# An antibody interface on the chaperone TorD

The surface that this antibody covers on the chaperone protein TorD from Ferrimonas balearica consists mostly of loops and short helical turns. A stretch containing proline and glycine runs through the middle, with a hydrophobic patch on one side and an arginine-bearing helix on the other.

TorD sequence: MDEQEIREEVALAERRATLYWWFASMLCRELDSDQLNTLCSESGRVLLDALAEEPSLAPGCQKLRRALAGVQVLATPQLELAADYATAFLGDHLGSAPPYASVYVEPGGMMFQHPHQQMVQWLQQWQLAVSFDGNEPADHFAIMLDLMGNLVLKGVDSPEAQSAQSALLAEMLPPMRRWVTQCQRQPGFYAALAELLLAFVSLDQTLIEGEFSLAQ

Starting antibody Fv: VH: QVQLVQSGAEVKKPGSSVKVSCKASGYTFTDYDIHWVRQAPGQGLEWMGVISAYSGRTYYNQRFKGRVTITADESTSTAYMELSSLRSEDTAVYYCARDLGYGPHFDYWGQGTLVTVSS VL: DIVMTQTPLSLSVTPGQPASISCRSSQSLLYRDGKTYLHWYLQKPGQSPQLLIYKVSNRFSGVPDRFSGSGSGTDFTLKISRVEAEDVGVYYCMQATHYPFTFGQGTKLEIK

Structure prediction before any mutation:
């Protein structure tokens, strides 16, 4: 590989990882005031404009902007987002959309099942710390996105990490599609975020498949 | 409305197999799980296993693992339970039941299929 | 396997009077997600079972409010505040916290 090709690969991997980690940070807990202020600032607007240049991401970006504008006219915007997070993700399965892969692919929607066990194995294999108290399921979509960001960077130098990206997407996308559908029952900021996330991950899968088709 | 319609009664010899069908209608088949539960004459209920119609993942009661196979066909919205190496104590009514998908509880049940195993 | 023990096994009730059915599990039914997967079903004569109560205390759609469930850990109760003729049948508790899922023996409710 010449130096320009290496530089372009590293730059692409850094941009992809940054987006995976951004979505993980937006999803792992309710936005705090600093995150909300940043997202509502000029830098947040520039980010969403850049994402919307991709046609498949534009509808999610538009919905997210509308949800933010709607929240900003309320008396306590951060508290409104915290209530939206709780309604969207923290209720029981009948009224909410818990962000765990097991819920959407395991019989009965039970947590701590095969997707959780697979994630524990992958986190150990890639020497990534699970810094939680051990009660959080490892198949939380935010944790899966964080792992994906790490695999994206490692994939520059590692064929194994490149293959692992495809394996993680295959585990993540089927449950994520059902999760996003269920999120739409409760329209709001987090439903819009989930839609944009699915569009991003789906686009990234298409790009990865295009690169691996070079053997043909 | 939601319906689970099972195949008809069967009489089987010991050592043979039976395959019971459960056709679902009135909902999106892949959105829910299908469980199989049996009831011997005059007895209580016994859970046999489950399939996720979306993922194809199955879990079986250990008492039946090796003899029971649960499958689903999305194109026909039909789940199947096959029980092999039949014994006389397998004589029972076999039910399919739909899981609501939010903690495994059964909101709709099929009408039941009597399987009689006699020599 | 988790043993589910129901008491009484048979219950004869005058219409309009209350009824209470106990279900005890051999292990806690609290799952690591903080939820308890204990359910109640009614099988009316000649019919398939039907869901009454899920996750201890939640009434299924269309179930009259005279049915209520309570309990935690290993001890659970189904109550009928005023028994009606249509309530005749066999009541089963079921646990779905541990594989394999298991049912109680059933409680037959009859009208005097």
């Amino acid at each position: 590989m010449d130096e320009q090709e290496i530089r372009e690969e590293v730059a692409l991997a850094e941009r992809r990882a940054t987006l995976y980690w951004w979505f993980a940070s937006m999803l792992c807990r309710e936005l705090d005031s600093d995150q909300l202020n940043t997202l509502c600032s000029e830098s947040g607007r520039v980010l969403l404009d850049a994402l919307a240049e991709e046609p498949s991401l534009a509808p999610g970006c538009q919905k997210l902007r509308r949800a933010l504008a709607g929240v900003q006219v309320l008396a306590t915007p951060q508290l409104e987002l915290a209530a939206d997070y709780a309604t969207a993700f923290l209720g029981d399965h009948l009224g909410s959309a818990p962000p765990y892969a097991s819920v959407y692919v395991e019989p009965g929607g039970m947590m701590f099942q095969h997707p959780h066990q697979q994630m524990v194995q992958w986190l150990q294999q890639w020497q990534l710390a699970v810094s939680f108290d051990g009660n959080e399921p490892a198949d939380h979509f935010a944790i899966m996105l964080d792992l994906m960001g790490n695999l994206v960077l490692k994939g520059v130098d590692s064929p194994e990490a490149q293959s692992a990206q495809s394996a993680l997407l295959a585990e993540m996308l089927p449950p994520m599609r059902r999760w996003v559908t269920q999120c739409q029952r409760q329209p709001g900021f987090y439903a819009a975020l989930a839609e944009l996330l699915l569009a991003f991950v789906s686009l990234d899968q298409t790009l990865i498949e295009g690169e691996f088709s070079l053997a043909q | 409305q939601v319906q689970l319609v099972q195949s008809g009664a069967e009489v089987k010899k010991p050592g043979s197999s039976v395959k019971v069908s459960c056709k679902a209608s009135g909902y999106t088949f892949t959105d829910y799980d299908i469980h199989w539960v049996r009831q011997a004459p005059g007895q209580g209920l016994e859970w046999m296993g489950v399939i996720s119609a979306y993922s194809g993942r199955t879990y079986y009661n250990q008492r039946f693992k090796g003899r029971v196979t649960i499958t689903a066909d999305e194109s026909t919205s039909t789940a199947y339970m096959e029980l092999s190496s039949l014994r006389s104590e397998d004589t029972a009514v076999y039910y399919c039941a739909r899981d609501l998908g939010y903690g495994p509880h059964f909101d709709y049940w099929g009408q039941g299929t009597l399987v009689t195993v006699s020599s | 396997d988790i043993v589910m023990t129901q008491t009484p096994l048979s219950l004869s009730v005058t219409p309009g009077q209350p009824a209470s059915i106990s279900c005890r599990s051999s292990q806690s039914l609290l799952y690591r997600d903080g939820k308890t997967y204990l359910h109640w079903y009614l099988q009316k004569p000649g019919q398939s079972p039907q869901l009454l109560i899920y996750k201890v205390s939640n009434r299924f759609s269309g179930v009259p409010d005279r049915f209520s469930g309570s309990g935690s850990g290993t001890d659970f109760t189904l109550k009928i505040s005023r028994v009606e003729a249509e309530d005749v049948g066999v009541y089963y508790c079921m646990q779905a916290t541990h594989y394999p899922f298991t049912f109680g023996q059933g409680t037959k409710l009859e009208i005097k």

All structures and binding outcomes here are computed predictions, untested by experiment. Residues are numbered sequentially along each chain, not by an antibody convention.

In the starting model, the second heavy-chain binding loop, CDR2, gathers around target Val105, Glu106 and Pro107. Heavy-chain CDR1 reaches target Arg178, heavy-chain CDR3 meets target Leu94 and Gly108, and light-chain CDR1 covers target Met110, Met111 and Phe112. Each mutant is built from and compared with the incumbent, the best design so far.

## Heavy-chain loops at target Leu94 and Pro107

After heavy-chain L100W, the predicted affinity for TorD is lower. The original leucine, in CDR3, rests against target Leu94 in a simple hydrophobic pairing. The mutant cannot be placed reliably on the target, so its contacts are unknown. A broad, rigid indole may be hard to fit here. The starting design remains the incumbent.

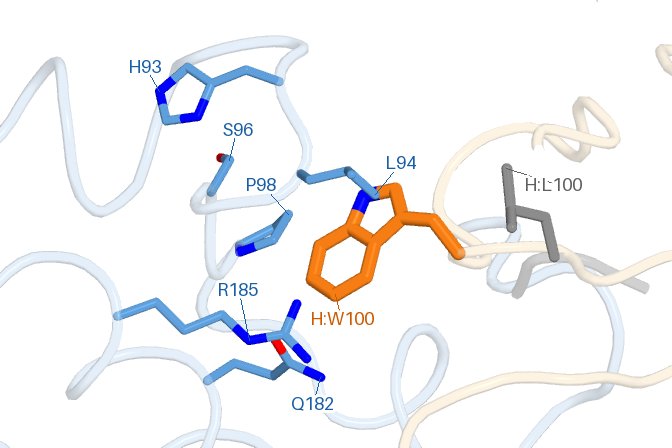
Heavy-chain L100W near target Leu94, Gln182 and Arg185, with the old side chain gray, the new one orange and target residues blue. Throughout, dashed lines are the polar contacts of just the one model drawn; the text goes by what most predictions agree on, which may be fewer bonds.

As long as heavy-chain S52Y and light-chain K35H are included, the binder is expected to underperform the incumbent. Heavy-chain Ser52 lies against target Pro107, while light-chain Lys35 has no consistent partner. No dependable binding mode emerges for the mutant. Crowding of the proline by tyrosine is plausible, but the swaps are not separated, and both are dropped.

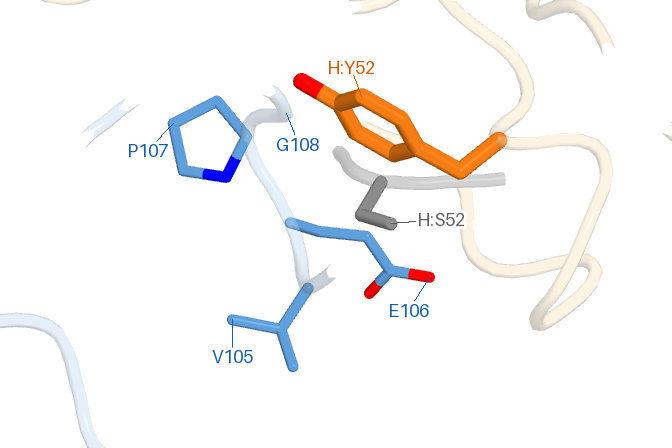
Heavy-chain S52Y beside target Val105, Glu106, Pro107 and Gly108.

Heavy-chain L100R with light-chain N58Y, compared with the incumbent, is predicted to enhance affinity. The arginine keeps the contact with target Leu94, presumably through its hydrocarbon stem, but brings a positive charge near target Arg185. The tyrosine, in light-chain CDR2, grazes target Asp92 where asparagine had no steady contact. These contacts do not readily explain the gain. Both swaps are carried forward.

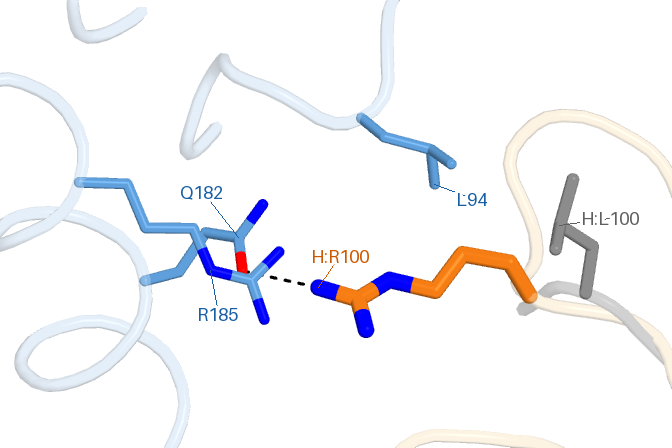
Heavy-chain L100R with target Leu94, Gln182 and Arg185.

## Both chains along the central stretch

After light-chain D33Y/Y58N, the predicted affinity is much lower. Light-chain Asp33, in CDR1, sits at the fringe of target Met111 and Phe112, and Y58N removes the tyrosine near target Asp92. An aromatic ring might seem suited to the hydrophobic patch, yet the mutant has no trustworthy placement from which to read a cause. The incumbent stands.

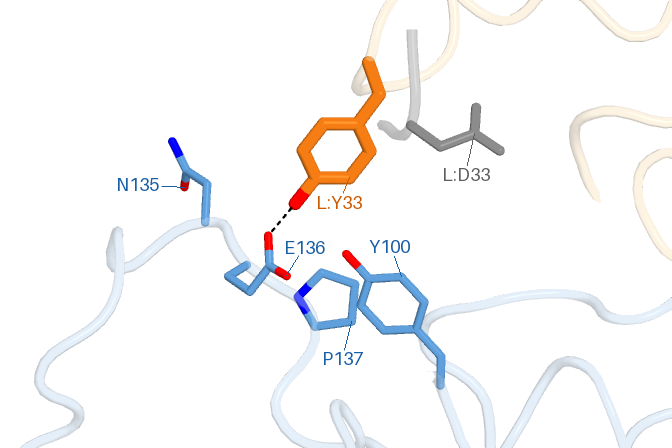
Light-chain D33Y near target Asn135, Glu136 and Pro137, with the old binder laid onto the new pose.

With heavy-chain V50W and light-chain Y58N included, the binder is expected to fall far short of the incumbent. Heavy-chain Val50 offers a compact hydrophobic surface to target Pro107. Tryptophan may be too large to leave room for the proline, although the mutant's position is uncertain and the light-chain reversion could contribute. Neither swap is kept.

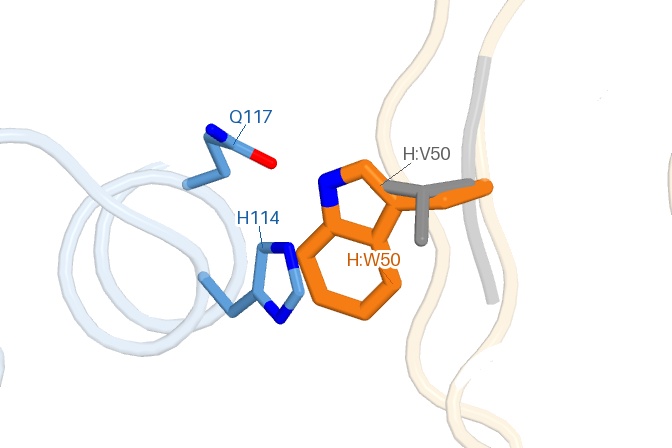
Heavy-chain V50W near target His114 and Gln117, with the old binder superimposed on the new pose.

Heavy-chain R57D/Y59F/G101Q with light-chain Y31F/R32F is predicted to reduce affinity greatly. In the incumbent, target Glu106 takes a salt bridge from heavy-chain Arg57 and a hydrogen bond from heavy-chain Tyr59, while heavy-chain Gly101 skims target Gly108. Light-chain Tyr31 hydrogen-bonds to target Gln113 and the Met111 backbone, and light-chain Arg32 leans on target Phe112. The mutant finds no convincing orientation. Reversing a charge and deleting hydroxyls probably undermines this polar network, but no single swap can be blamed. All are discarded.

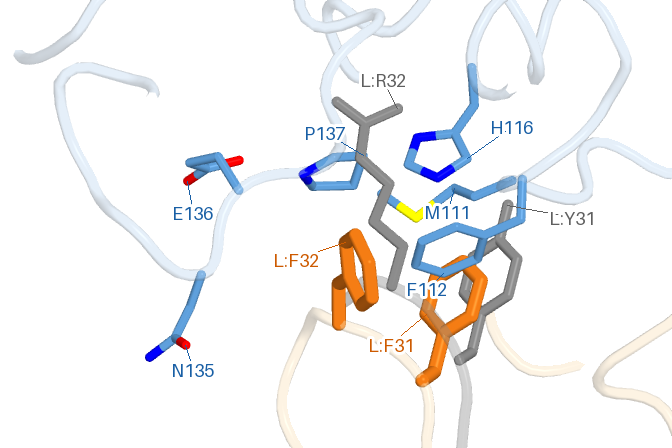
Light-chain Y31F/R32F near target Met111, Phe112 and His116, with the old binder laid onto the new pose.

After heavy-chain G101E and light-chain Y58N, the computed affinity is lower. The glutamate only brushes target Gly108, as glycine did, and the asparagine has no regular partner. The antibody shifts, however, gaining contacts at target Gln113 and Met110 while losing others at target Leu94, Val103 and Arg178. A side chain at this point in CDR3 may disturb how the loop sits. The incumbent is retained.

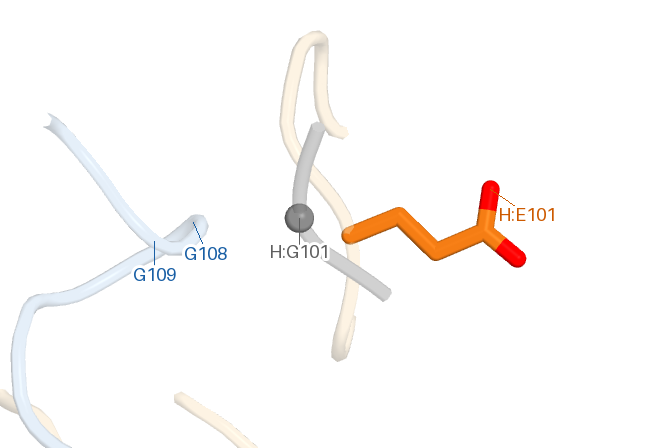
Heavy-chain G101E beside target Gly108 and Gly109.

As long as heavy-chain V50I/A53P/R100Y/Y102R and light-chain Y58N are included, the binder is expected to outbind the incumbent. Heavy-chain Ile50 keeps valine's contact with target Pro107, whereas heavy-chain Pro53 and light-chain Asn58 make no steady contact. Heavy-chain Tyr100 touches target Leu94 more lightly than arginine did, but removes that position's charge from beside target Arg185.

Heavy-chain Arg102 preserves the former tyrosine's contacts with target Val103 and the Ser96 backbone, gives up those with target Leu94, Pro98 and Gly108, and reaches target Asp92. Moving positive charge toward an acidic residue could help, though credit belongs to the whole set. This mutant becomes the incumbent.

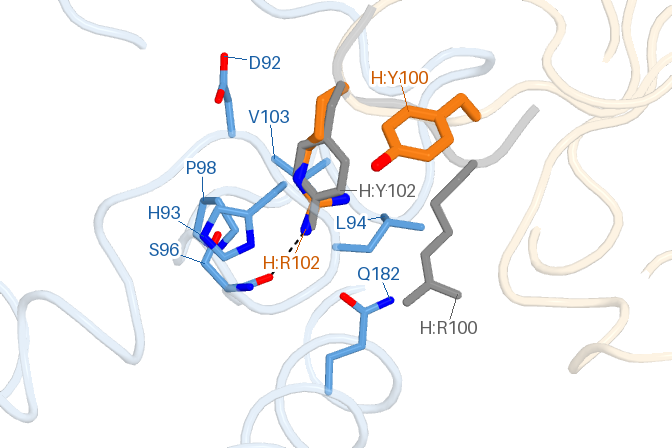
Heavy-chain R100Y/Y102R among target Asp92, Leu94, Ser96, Val103 and Gln182.

Heavy-chain D33V/S52I, compared with the incumbent, is predicted to reduce affinity sharply. Heavy-chain Asp33 hydrogen-bonds to the backbone of target Gly108, next to where heavy-chain Ser52 meets target Pro107. Valine's side chain cannot make that bond, and isoleucine needs more space than serine. Either could matter, but the modelled complex is too uncertain to tell. Both swaps are rejected.

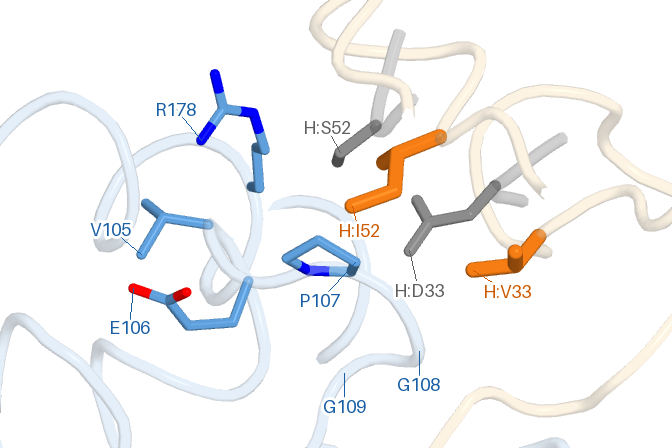
Heavy-chain D33V/S52I around target Pro107, Gly108 and Arg178.

After light-chain R32H/Y99L, the predicted affinity is far lower. Light-chain Arg32 lies against target Phe112, and light-chain Tyr99, in CDR3, just reaches target Pro107. Arginine's long, flat-tipped side chain suits an aromatic neighbour, and the shorter histidine may fail to replace it. Without a reliable structure or separate swaps, that remains conjecture. The incumbent is unchanged.

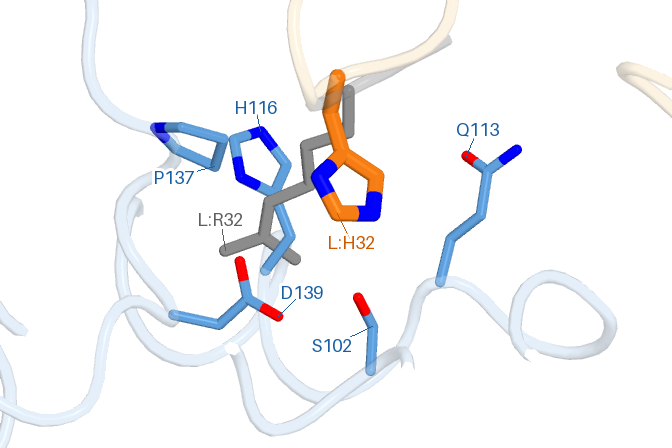
Light-chain R32H near target Gln113, His116 and Asp139, with the old binder overlaid on the new pose.

## Heavy-chain CDR1 and CDR2, from target Pro107 to Arg178

With heavy-chain S52T/T58K included, the binder is expected to outbind the incumbent. Where serine rested on target Pro107, threonine makes glancing contacts from target Val105 through Gly108. The new lysine just reaches the same proline, from a position that had no consistent contact. Such faint changes leave the improvement unexplained. Both swaps enter the incumbent.

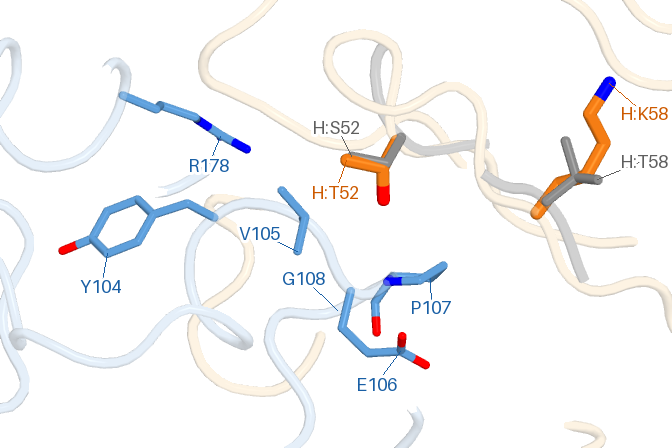
Heavy-chain S52T/T58K beside target Val105, Glu106, Pro107 and Gly108.

Heavy-chain Y27F/T30D, compared with the incumbent, is predicted to preserve affinity. Neither ring at heavy-chain position 27 engages TorD steadily. Heavy-chain Asp30 makes a backbone hydrogen bond to target Arg178, which threonine only grazed. Elsewhere, heavy-chain Arg102 gains packing against target Asp92 and His93, while heavy-chain Arg57 loses its salt bridge to target Glu106. Gains and losses may cancel, and the swaps are not adopted.

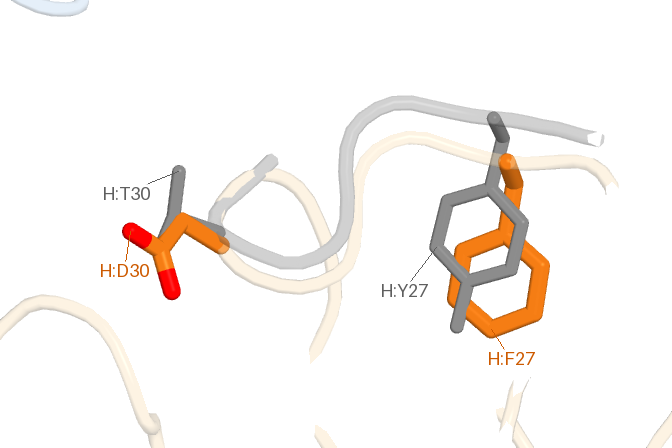
Heavy-chain Y27F/T30D, with no target residue close enough to be drawn.

After heavy-chain D31S/Y59R, the computed affinity is much lower. Serine keeps the aspartate's backbone hydrogen bond to target Arg178 but loses its salt bridge. Arginine replaces the tyrosine's hydrogen bond to target Glu106 and packing against target Pro107 with marginal contacts. Although heavy-chain Asp33 now pairs with target Arg178, heavy-chain Tyr54 and Ser55 lose contacts with target Val105, suggesting a wider loosening of CDR2. The incumbent stays.

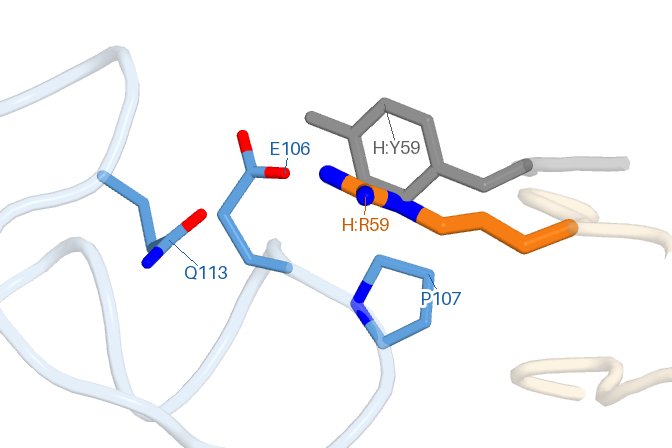
Heavy-chain Y59R with target Glu106, Pro107 and Gln113.

As long as heavy-chain T30D/T52S/K58R is included, the binder is expected to track the incumbent closely. The aspartate, like threonine before it, only skims target Arg178. The restored serine settles against target Pro107, while the arginine loses lysine's slight touch there. These small adjustments fit the similar outcome, and none is kept.

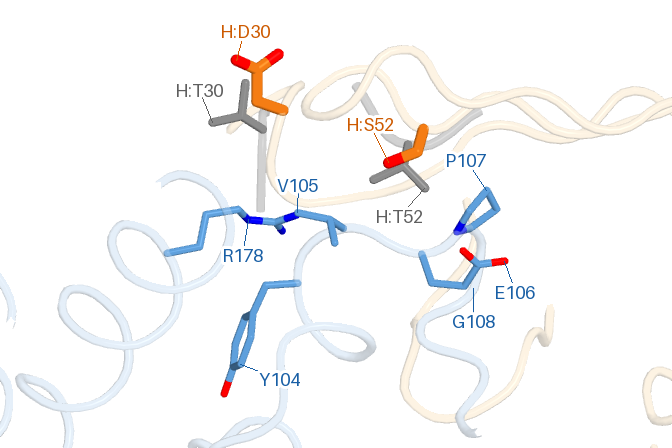
Heavy-chain T30D/T52S near target Val105, Pro107 and Arg178.

Heavy-chain T30D/T52S with light-chain H39N is predicted to leave affinity about the same. The heavy-chain pair again brushes target Arg178 and rests on target Pro107. Light-chain position 39 has no steady target contact with either side chain. Heavy-chain Arg57 exchanges its salt bridge to target Glu106 for a hydrogen bond to the target Val105 backbone. The incumbent holds.

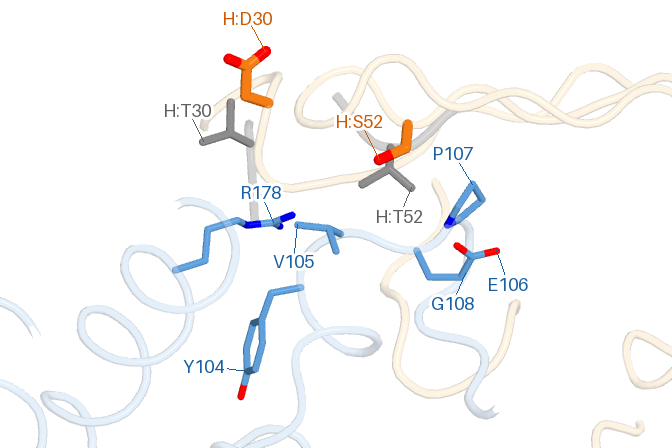
Heavy-chain T30D/T52S with target Glu106, Pro107 and Arg178.

After heavy-chain T30D/T52S alone, the predicted affinity is slightly higher. Serine regains its packing against target Pro107, and aspartate remains at the edge of target Arg178, where opposite charges may attract weakly. However, heavy-chain Tyr100 loses a hydrogen bond to the target Leu94 backbone, and light-chain Lys35 loses a salt bridge to target Asp92, so the contacts give no clear explanation. The pair is carried forward. By comparison, the extra swaps in the previous two mutants may each carry a small cost.

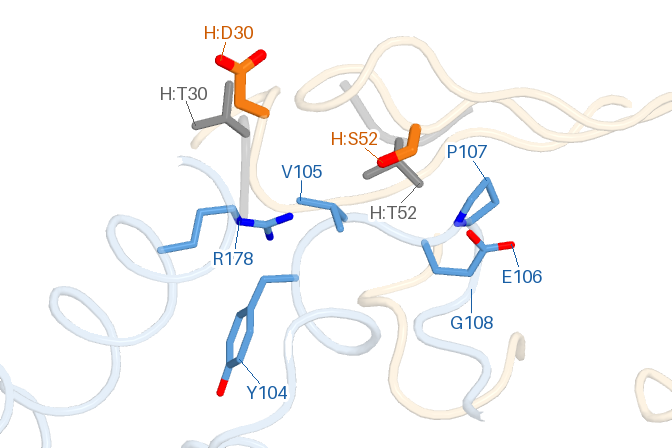
Heavy-chain T30D/T52S alongside target Tyr104 through Gly108 and Arg178.

## The light-chain rim and target Asp92 to Leu94

With light-chain H98K included, the binder is expected to underperform the incumbent. Neither histidine nor lysine at this CDR3 position contacts TorD consistently, and the changes elsewhere look mostly favorable. The contacts therefore do not account for the loss, which may reflect an indirect effect on loop shape. Histidine is retained.

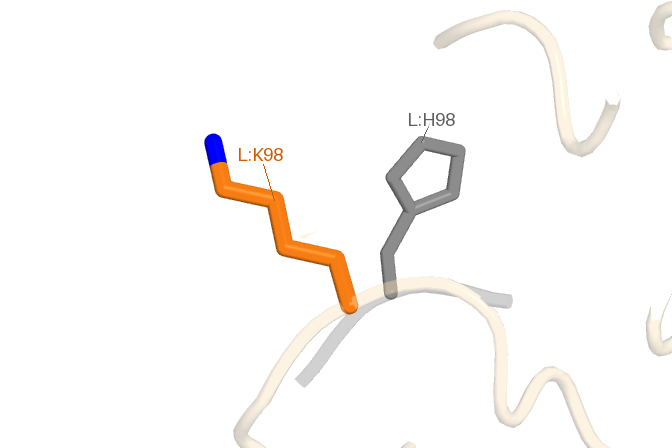
Light-chain H98K, with no target residue near enough to be shown.

Light-chain K55H, compared with the incumbent, is predicted to reduce affinity. The lysine, in CDR2, forms a salt bridge with target Asp92. Histidine, shorter and mostly uncharged at neutral pH, makes no lasting contact. Because this swap stands alone, the missing charge pair is a likely cause. Lysine stays.

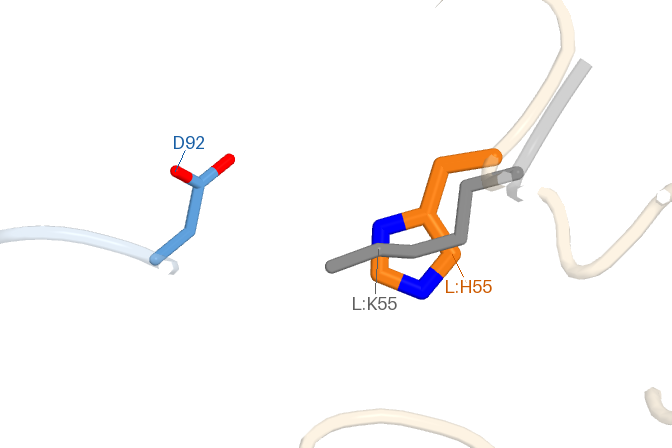
Light-chain K55H beside target Asp92.

After heavy-chain Y100L, the predicted affinity is about the same. Tyrosine lies against target Leu94 and hydrogen-bonds to target Gln182 and Arg185. Leucine keeps only the packing, while heavy-chain Arg102 gains contacts with target Ser96 and Pro98 and no longer sits close to target Arg185. The tyrosine's hydrogen bonds thus appear dispensable or readily compensated. The incumbent keeps its tyrosine.

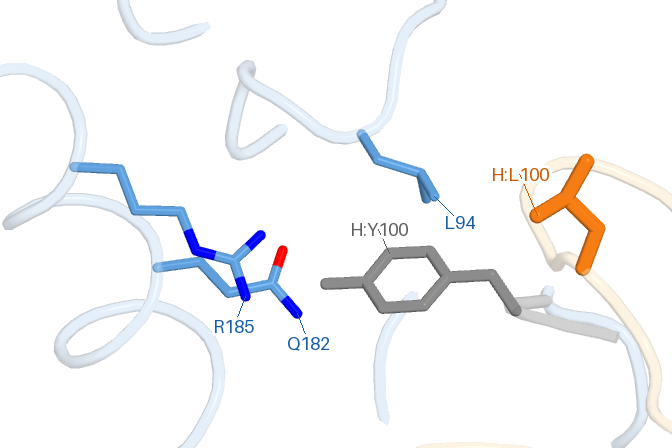
Heavy-chain Y100L with target Leu94, Gln182 and Arg185.

## The whole interface

Best design overall: VH: QVQLVQSGAEVKKPGSSVKVSCKASGYTFDDYDIHWVRQAPGQGLEWMGIISPYSGRKYYNQRFKGRVTITADESTSTAYMELSSLRSEDTAVYYCARDYGRGPHFDYWGQGTLVTVSS VL: DIVMTQTPLSLSVTPGQPASISCRSSQSLLYRDGKTYLHWYLQKPGQSPQLLIYKVSNRFSGVPDRFSGSGSGTDFTLKISRVEAEDVGVYYCMQATHYPFTFGQGTKLEIK

This design differs from the start by heavy-chain T30D/V50I/A53P/T58K/L100Y/Y102R, and its light chain has returned to the original sequence. It is predicted to bind far better than the starting antibody, although confidence in its modelled interface is only moderate.

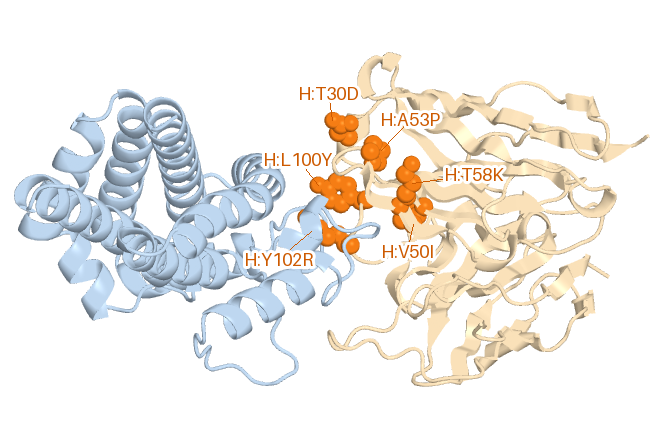
The final complex, with TorD pale blue, the antibody pale orange and side chains that differ from the start as orange spheres.

The predictions favor a close fit around target Pro107, with a medium aliphatic residue at heavy-chain position 50 and serine or threonine at 52. Polar groups surround this core. Heavy-chain Arg57 and Tyr59 engage target Glu106, while heavy-chain Asp33, Ser55, Gly101 and Gly103 hydrogen-bond to the nearby target backbone. Toward the helix, acidic heavy-chain Asp31 and aromatic Tyr54 meet target Arg178. Heavy-chain position 100 accepts leucine or tyrosine against target Leu94, and arginine at heavy-chain 102 belongs to the favored combination.

On the light chain, the favored design keeps Tyr31, Arg32, Asp33 and Tyr37 over the target's Met110 to Phe112 patch, and a lysine at light-chain position 55 opposite target Asp92. Single swaps argue against heavy-chain Trp100 and light-chain His55 or Lys98. Combined swaps argue, less specifically, against bulky residues beside target Pro107, replacing heavy-chain Gly101, and removing the polar partners of target Glu106, Gly108 and Arg178.